# Design review: a minibinder against Pantoea GspS

A tryptophan, the only one in the binding site, sat in a loop among the helices of the target, the type II secretion system pilot lipoprotein GspS from Pantoea. The starting design was a helical minibinder of 75 residues ending in a loop. All structures were computed, and all shifts in binding reflect a model's assessment of each variant's interface, not a measurement.

Target sequence: MLLCHKIKATVILCSLILSGCETPRHDVPDSHTQRQQLAALIASANWLRDRCHRLDIPAQPKIIAHALAQAKEKGWEMKNIKPQKLQQDIQTRYQAISDDEMTTVNKCGALNRASAPFLQGINR

Starting binder: MSEEERLKRFFRILREELRERLKSEEDVDEFEFLVRVNGPEDVEKAAKLSEEEIRKELKAFLARKKNFGEDFFFQ

In silico complex, binder last:
């Protein structure tokens, strides 16, 4: 049954914005996307610790270990993520957060809400 | 069109689509900020699309993200 009005539009569904739809496994992003998302998450946690009074958030090595463990639990292989490149990307994302024109208060609110599921259990 | 102009157009369209879905400018600002943090290279790729294509892809993306913010970083 063809109900999508497919005759009306060229269907370009394989390239969904902001996700790793290009991987052989649709549920697992490619290495480049994995590295970028990990870097953003780790930088966000660093920023929360440094600038938002989240003194309960541990130092970066433990943040990285927690992020990799959660990614592995979600089926990410991460074989091609080079540690030095990840560190560079973390620094780039951290600087981008710092340079963003939003107020510190609003950055803290946004990052706290987005990171809450990840940060749960980080000190266990 | 310059890369800067393409990015401005992309975020303008993103905000239009978010305003149809979110209740406040603060929520729109927050989501846009998270997009800037998370995926700059994916944004640069999307910004090269036409305005019509960008809007179509954003509608599909936002329909999949029923709970904005939950697991935002593990997509």
């Amino acid at each position: 049954m063809l109900l999508c009005h497919k005759i009306k539009a060229t269907v370009i569904l394989c390239s969904l914005i902001l996700s790793g739809c290009e991987t052989p496994r649709h549920d697992v992003p490619d290495s480049h996307t994995q590295r970028q998302q990990l870097a953003a998450l780790i930088a966000s946690a660093n920023w929360l610790r440094d600038r938002c009074h989240r003194l309960d958030i541990p130092a970066q090595p433990k943040i990285i270990a927690h992020a990799l463990a959660q990614a592995k639990e979600k089926g990410w292989e991460m074989k091609n993520i080079k540690p030095q490149k990840l560190q560079q990307d973390i620094q780039t994302r951290y600087q981008a957060i710092s340079d963003d024109e939003m107020t510190t208060v609003n950055k803290c609110g946004a990052l706290n809400r987005a990171s809450a599921p990840f940060l749960q259990g980080i000190n266990r | 069109m310059s890369e800067e102009e393409r990015l401005k157009r992309f975020f303008r369209i993103l905000r239009e689509e978010l305003r149809e879905r979110l209740k406040s400018e603060e929520d729109v600002d927050e989501f846009e900020f998270l997009v800037r943090v998370n995926g700059p290279e994916d944004v640069e790729k999307a910004a090269k699309l036409s305005e019509e294509e960008i809007r179509k892809e954003l509608k599909a993306f936002l329909a999949r993200k029923k709970n904005f913010g939950e697991d935002f970083f593990f997509q």

In the starting model, the binder's second helix lay along the target, with F33 against target D100, M102, K107, A110 and L111. In the binder's tail, F73 and F74 both met target L41, and F74 also reached the target's tryptophan, W76. Each step changed binder residues in the current lead, the best design up to that point.

## Step 1: E30->A/G69->P

Binder E30, in helix 2, rested on target A110 and formed a salt bridge with target R113, while G69 in the tail grazed target A114. Predicted binding improved, and this variant became the current lead.

A30 kept the A110 contact, and P69 settled against R113. The binder shifted, letting its D27 pair with R113 and its V37 reach target A96 and D100, though some other contacts lapsed. Alanine favors helices and proline restricts loops, so either change may have steadied the binding face.

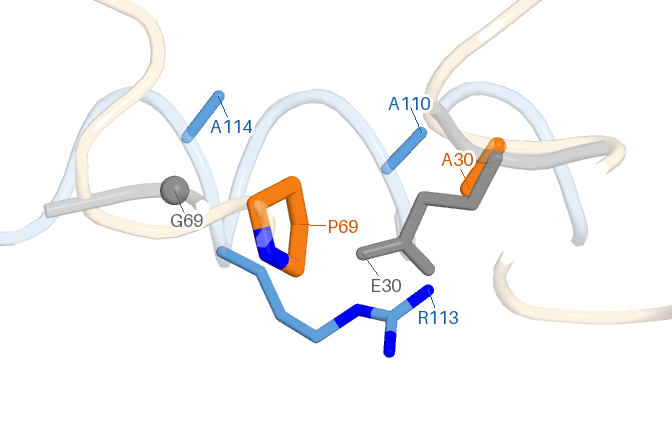
E30->A/G69->P near target A110, R113 and A114, with old side chains in gray, new ones in orange and target residues in blue. Here and below, any dashes link polar atoms that lie close in one sampled model; the discussion ignores those that don't recur across predictions.

## Step 2: K45->E/F68->G/E70->A

Binder K45, in helix 3, brushed target I12. In the tail, F68 had no lasting contact, and E70 skimmed target R113, A114 and P117. Together the changes improved predicted binding and were carried forward.

Neither E45 nor G68 engaged the target, and A70 kept only the same light contacts. As the pose moved, binder E41 lost hydrogen bonds to target H32 and Q36, and P69 eased off target R113. These contacts did not explain the gain.

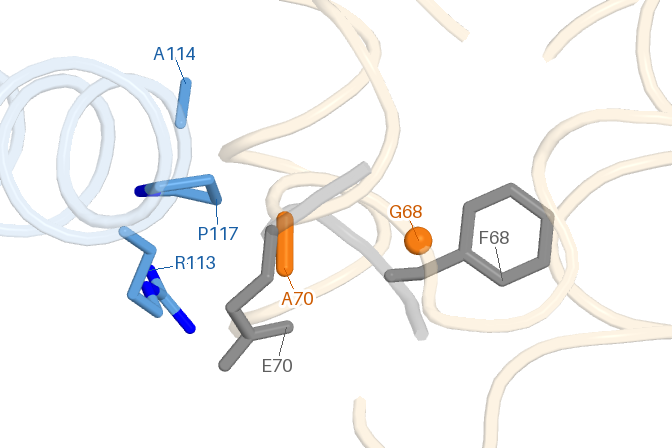
E70->A and F68->G, shown with target R113, A114 and P117.

## Step 3: F10->M/V37->M

Binder F10, in helix 1, made no sustained contact. V37, in helix 2, lay against target A96, I97 and D100 and made a backbone hydrogen bond to target R93. Predicted binding was sharply reduced, so the current lead stood.

M37 retained those partners, but the binder moved and its tail contacts rearranged. A long methionine may have fitted poorly where compact valine sat, although an effect of M10 on the binder's fold could not be excluded.

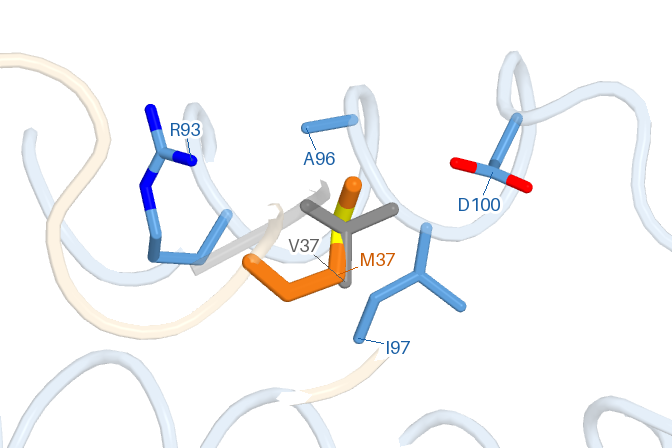
V37->M beside target R93, A96, I97 and D100.

## Step 4: G39->M/Q75->N

Neither binder G39, between helices 2 and 3, nor the terminal Q75 had a steady partner on the target. The result was improved predicted binding, and both changes entered the current lead.

The new residues also lacked steady partners. Binder F74, however, gained a backbone hydrogen bond to target Q37 and packing against target Q70 and A71. The benefit was probably indirect, perhaps through better seating of the tail.

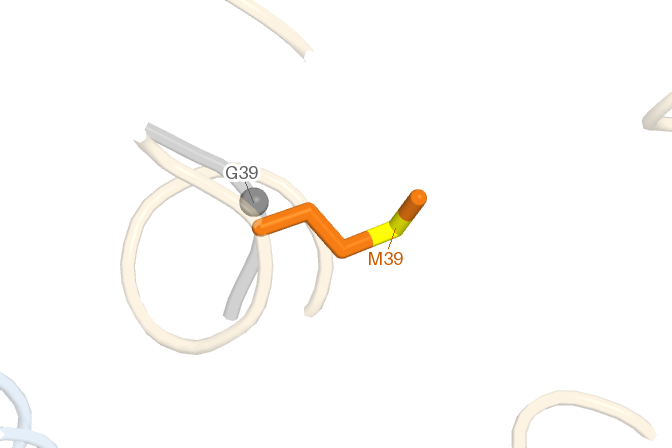
G39->M, with no target residue near enough to be drawn.

## Step 5: P40->R/F73->M

Binder P40, in helix 3, leaned on target R93, and F73 covered target A40, L41 and A114. This pair greatly reduced predicted binding and was dropped.

In a shifted pose, M73 lost A114 and R40 only grazed R93, although binder E41 gained a salt bridge to that arginine. Flexible methionine may have covered the nonpolar patch less well than a flat ring, and a positive charge near R93 may have added to the cost.

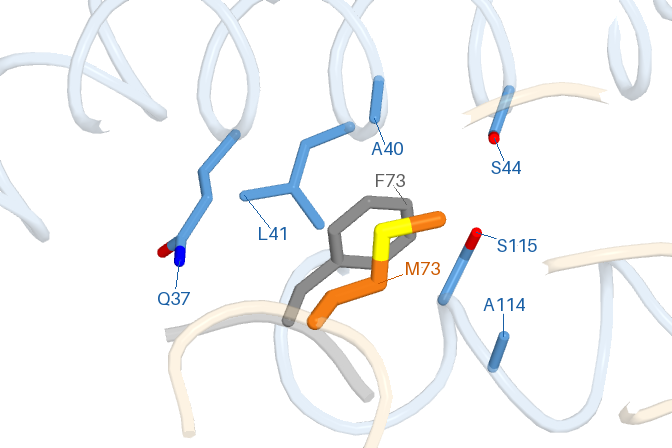
F73->M among target residues including A40, L41 and A114.

## Step 6: D29->E/A70->V

Binder D29, in helix 2, lightly touched target M102, as A70 did target R113, A114 and P117. Predicted binding was essentially unchanged, and the current lead was retained.

E29 remained marginal. V70 packed against P117, while binder F74 lost its hydrogen bond to target Q37. The gain and loss may have cancelled, or these peripheral positions may simply have mattered little.

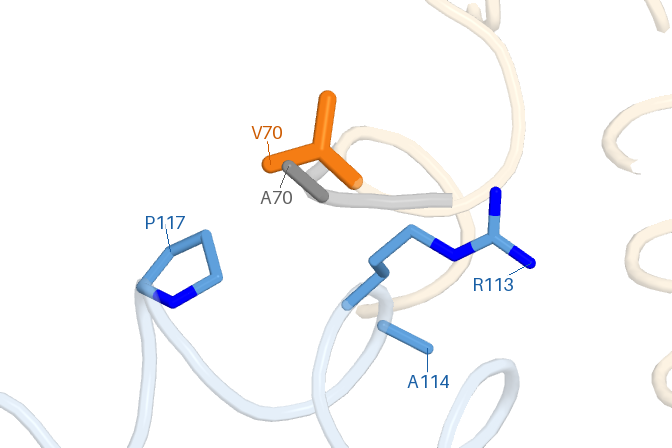
A70->V next to target R113, A114 and P117.

## Step 7: V37->D/P40->Q

Binder V37 sat on target A96, I97 and D100, and P40 on target R93. With both replaced, predicted binding was reduced, and neither change was kept.

D37 preserved valine's contacts but put a negative charge close to D100, while Q40 scarcely reached R93. Binder F74's bond to target Q37 also disappeared. Charge repulsion and looser packing were both plausible causes. Taken with step 3, this suggested a preference for a compact, nonpolar side chain at binder position 37.

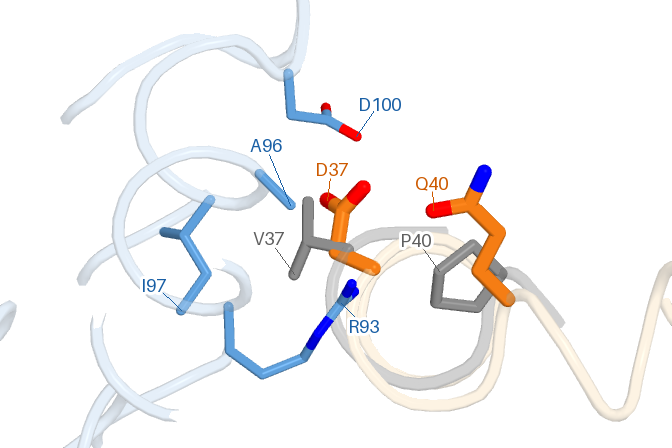
V37->D/P40->Q with target R93, A96, I97 and D100.

## Step 8: F73->V/F74->L

Binder F73 contacted target A40, L41 and A114. F74 nestled among target L41, Q70, A71, K74 and W76, its backbone bonded to target Q37. A large reduction in predicted binding followed, and the variant was set aside.

V73 reached only L41. L74 kept L41 and W76, with a backbone hydrogen bond now to target K74. The pose shifted, and binder D27 lost its salt bridge to target R113. Both replacements were hydrophobic, so the loss probably reflected their smaller size or different shape.

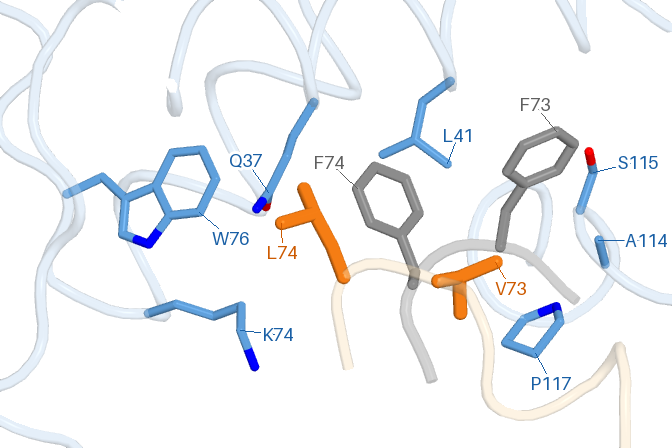
F73->V/F74->L near target residues including L41, K74, W76 and A114.

## Step 9: L34->E/N38->K/P69->S

In binder helix 2, L34 met target A114 and N38 met target A40, while P69 in the tail brushed target R113 and A114. Predicted binding was reduced, leaving the current lead in place.

K38 still touched A40, but E34 made only glancing contacts and S69 none that lasted. The binder moved, separating its F73 from A114 and breaking the salt bridge from its D27 to R113. A carboxylate likely suited the nonpolar surface around A114 poorly, though that change was not tested alone.

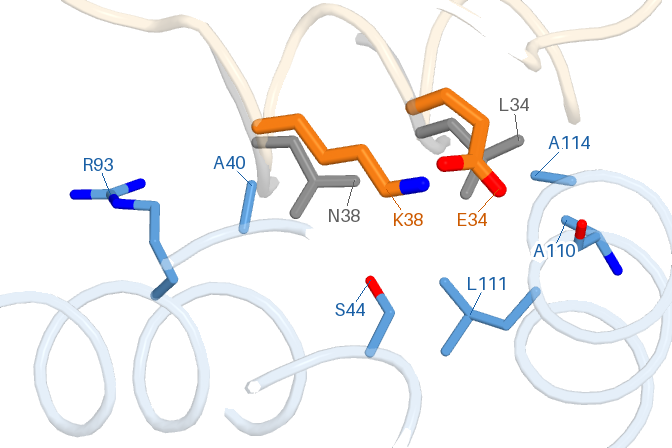
L34->E and N38->K with target residues including A40, A110, L111 and A114.

## Step 10: F73->H/F74->M

The binder's two rings shared target L41, with F73 extending to target A40 and A114, and F74 to target Q70, A71, K74 and W76. Replacing them reduced predicted binding, so both phenylalanines stayed.

H73 kept the same partners. M74 lost Q70, and its backbone hydrogen bond moved from target Q37 to K74. The penalty was milder than in step 8, possibly because a ring and a long side chain preserved more packing, even though histidine is more polar than phenylalanine.

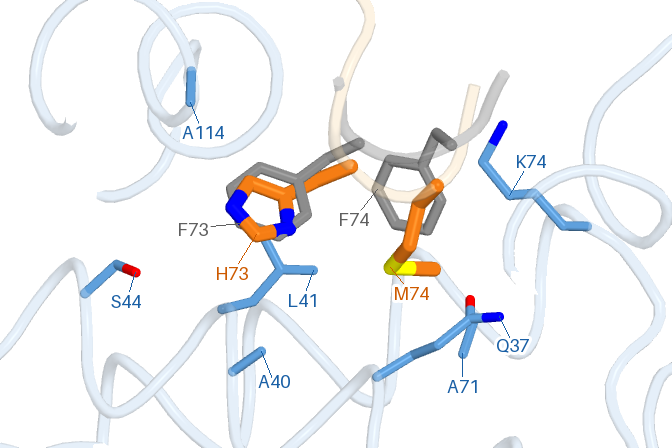
F73->H/F74->M near target A40, L41, K74 and A114, with the old binder laid onto the new pose.

## Step 11: D29->Y/P69->A/F73->L

Binder D29 just reached target M102, P69 skimmed target R113 and A114, and F73 lay across target A40, L41 and A114. Predicted binding was strongly reduced, and the changes were discarded.

Y29 and A69 stayed peripheral, while L73 held only L41 and binder F74 lost its bond to target Q37. Poorer coverage of the nonpolar patch was a likely contributor, perhaps compounded by a looser tail without proline.

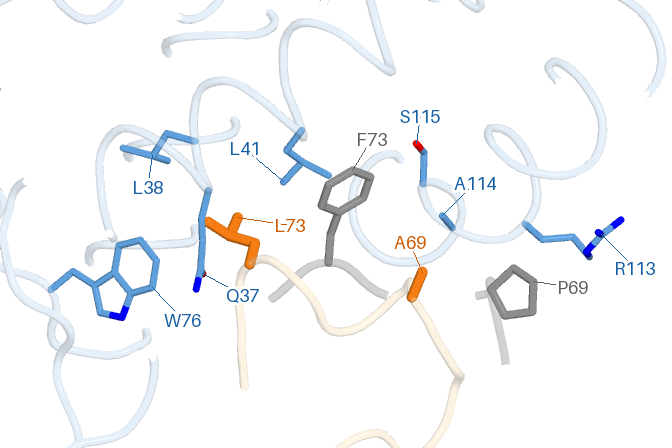
F73->L and P69->A beside target residues including L41, R113 and A114.

## Step 12: R64->Y/F72->I/F74->W

Binder R64, in helix 4, formed a salt bridge with the target's D27. F72 grazed target A114, and F74 lay among target L41, Q70, A71, K74 and W76. The variant showed much reduced predicted binding and was not adopted.

Y64 and I72 had no stable contacts. W74 reached target F118 and hydrogen-bonded to Q70, but gave up A71 and the backbone bond to target Q37. The bulkier ring may have seated less well, although the lost salt bridge could also have accounted for the decline.

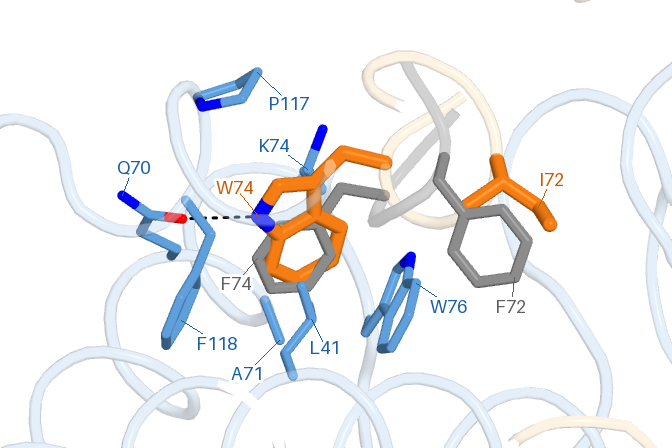
F74->W and F72->I with target residues including L41, Q70, W76 and F118.

## Step 13: D27->Y/R36->A

Both residues formed salt bridges from binder helix 2, D27 with target R113 and R36 with target D100. Predicted binding was reduced, and the current lead carried on.

Y27 packed against R113 but could not pair with its charge, and A36 hardly reached D100. The pose shifted, and binder F74's bond to target Q37 lapsed. One or both bridges probably helped align the helix.

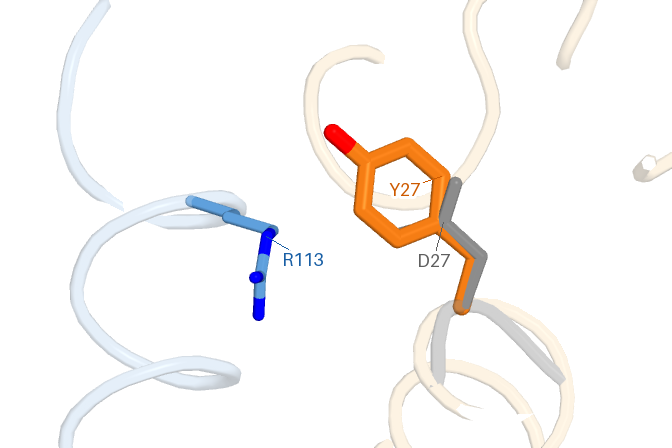
D27->Y beside target R113, with the old binder overlaid on the new pose.

## Step 14: E26->Q/P69->D

Binder E26, in helix 2, also formed a salt bridge with target R113, while P69 lightly touched target R113 and A114. These changes reduced predicted binding and were left behind.

Q26 only brushed target N106, and D69 found no steady partner. The shifted binder gained some packing elsewhere but lost the links from its D27 to R113 and its F74 to target Q37. Losing both acidic partners of R113 offered a likely explanation, though removing proline may also have mattered.

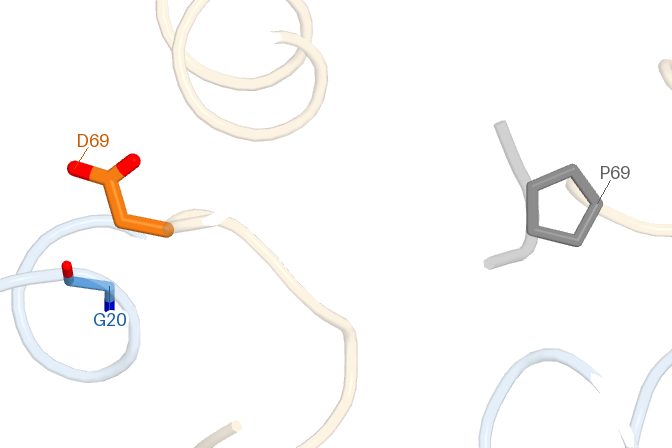
P69->D with target G20, the old binder superimposed on the new pose.

## Step 15: N38->E/E41->S/F73->L

Binder N38 rested on target A40, E41 in helix 3 grazed target H32 and Q36, and F73 spanned target A40, L41 and A114. Predicted binding came out reduced, so nothing was carried forward.

E38 added a hydrogen bond to target S44, while S41 disengaged. L73 lost A40, and binder F74 lost its bond to target Q37. The new hydrogen bond and the retained A114 contact may have softened the penalty relative to step 11.

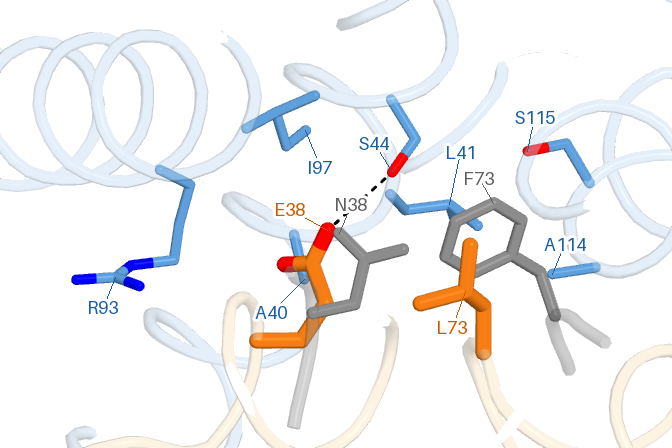
F73->L and N38->E near target residues including A40, L41, S44 and A114.

## Step 16: R36->H/R64->K/F73->M

Binder R36 and R64 formed salt bridges with target D100 and D27 respectively, and F73 pressed against target A40, L41 and A114. Predicted binding was heavily reduced, and the current lead remained.

H36 made a hydrogen bond to D100 in place of the bridge, K64 merely skimmed target K8, and M73 lost A40. Binder F74 also lost target A71 and its bond to target Q37. Weaker charge pairing and poorer tail packing probably added together.

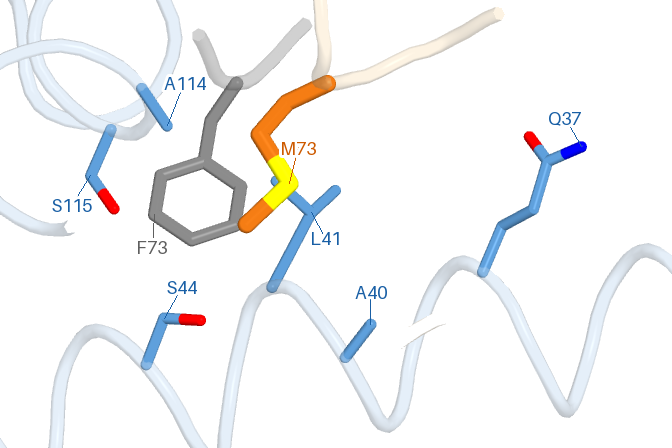
F73->M shown with target residues including Q37, A40, L41 and A114.

## The final design and what GspS wants

The best design came from step 4 and carried E30->A/G39->M/K45->E/F68->G/G69->P/E70->A/Q75->N. Its predicted binding was greatly improved over the start, and its interface was modelled with confidence.

Final binder: MSEEERLKRFFRILREELRERLKSEEDVDAFEFLVRVNMPEDVEEAAKLSEEEIRKELKAFLARKKNGPADFFFN

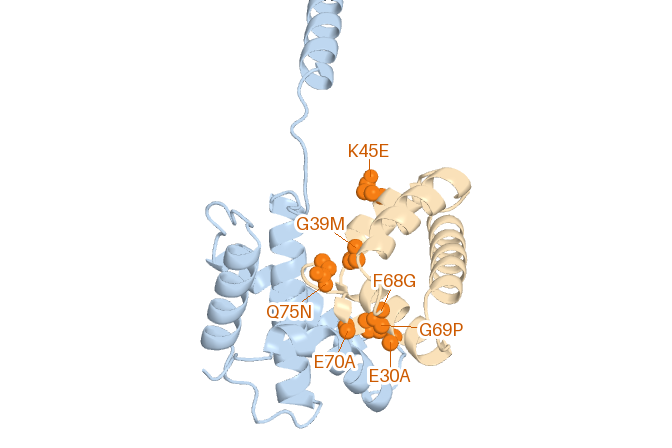
The whole final complex, with the target in pale blue, the binder in pale orange and side chains that differ from the start as orange spheres.

The predictions favored two hydrophobic anchors. In the binder's tail, F73 covered target A40, L41 and A114, and F74 sat beside target L41 and W76. On helix 2, compact V37 met target A96 and I97, L34 met target A114, and F33, which was never varied, lay against target M102, K107 and L111. Nearby, the binder's small A30 and P40 rested on target A110 and R93 respectively.

Around these anchors, the predictions favored complementary charges: binder E26 and D27 for target R113, binder R36 for target D100, and binder R64 for target D27. They disfavored variants that removed these pairs, put acids at binder positions 34 or 37, lengthened V37, or replaced F73 or F74, even with other hydrophobic residues. Every step combined changes, so these individual preferences remained inferences. The predicted gains came from changes around the anchors that left the anchors themselves intact.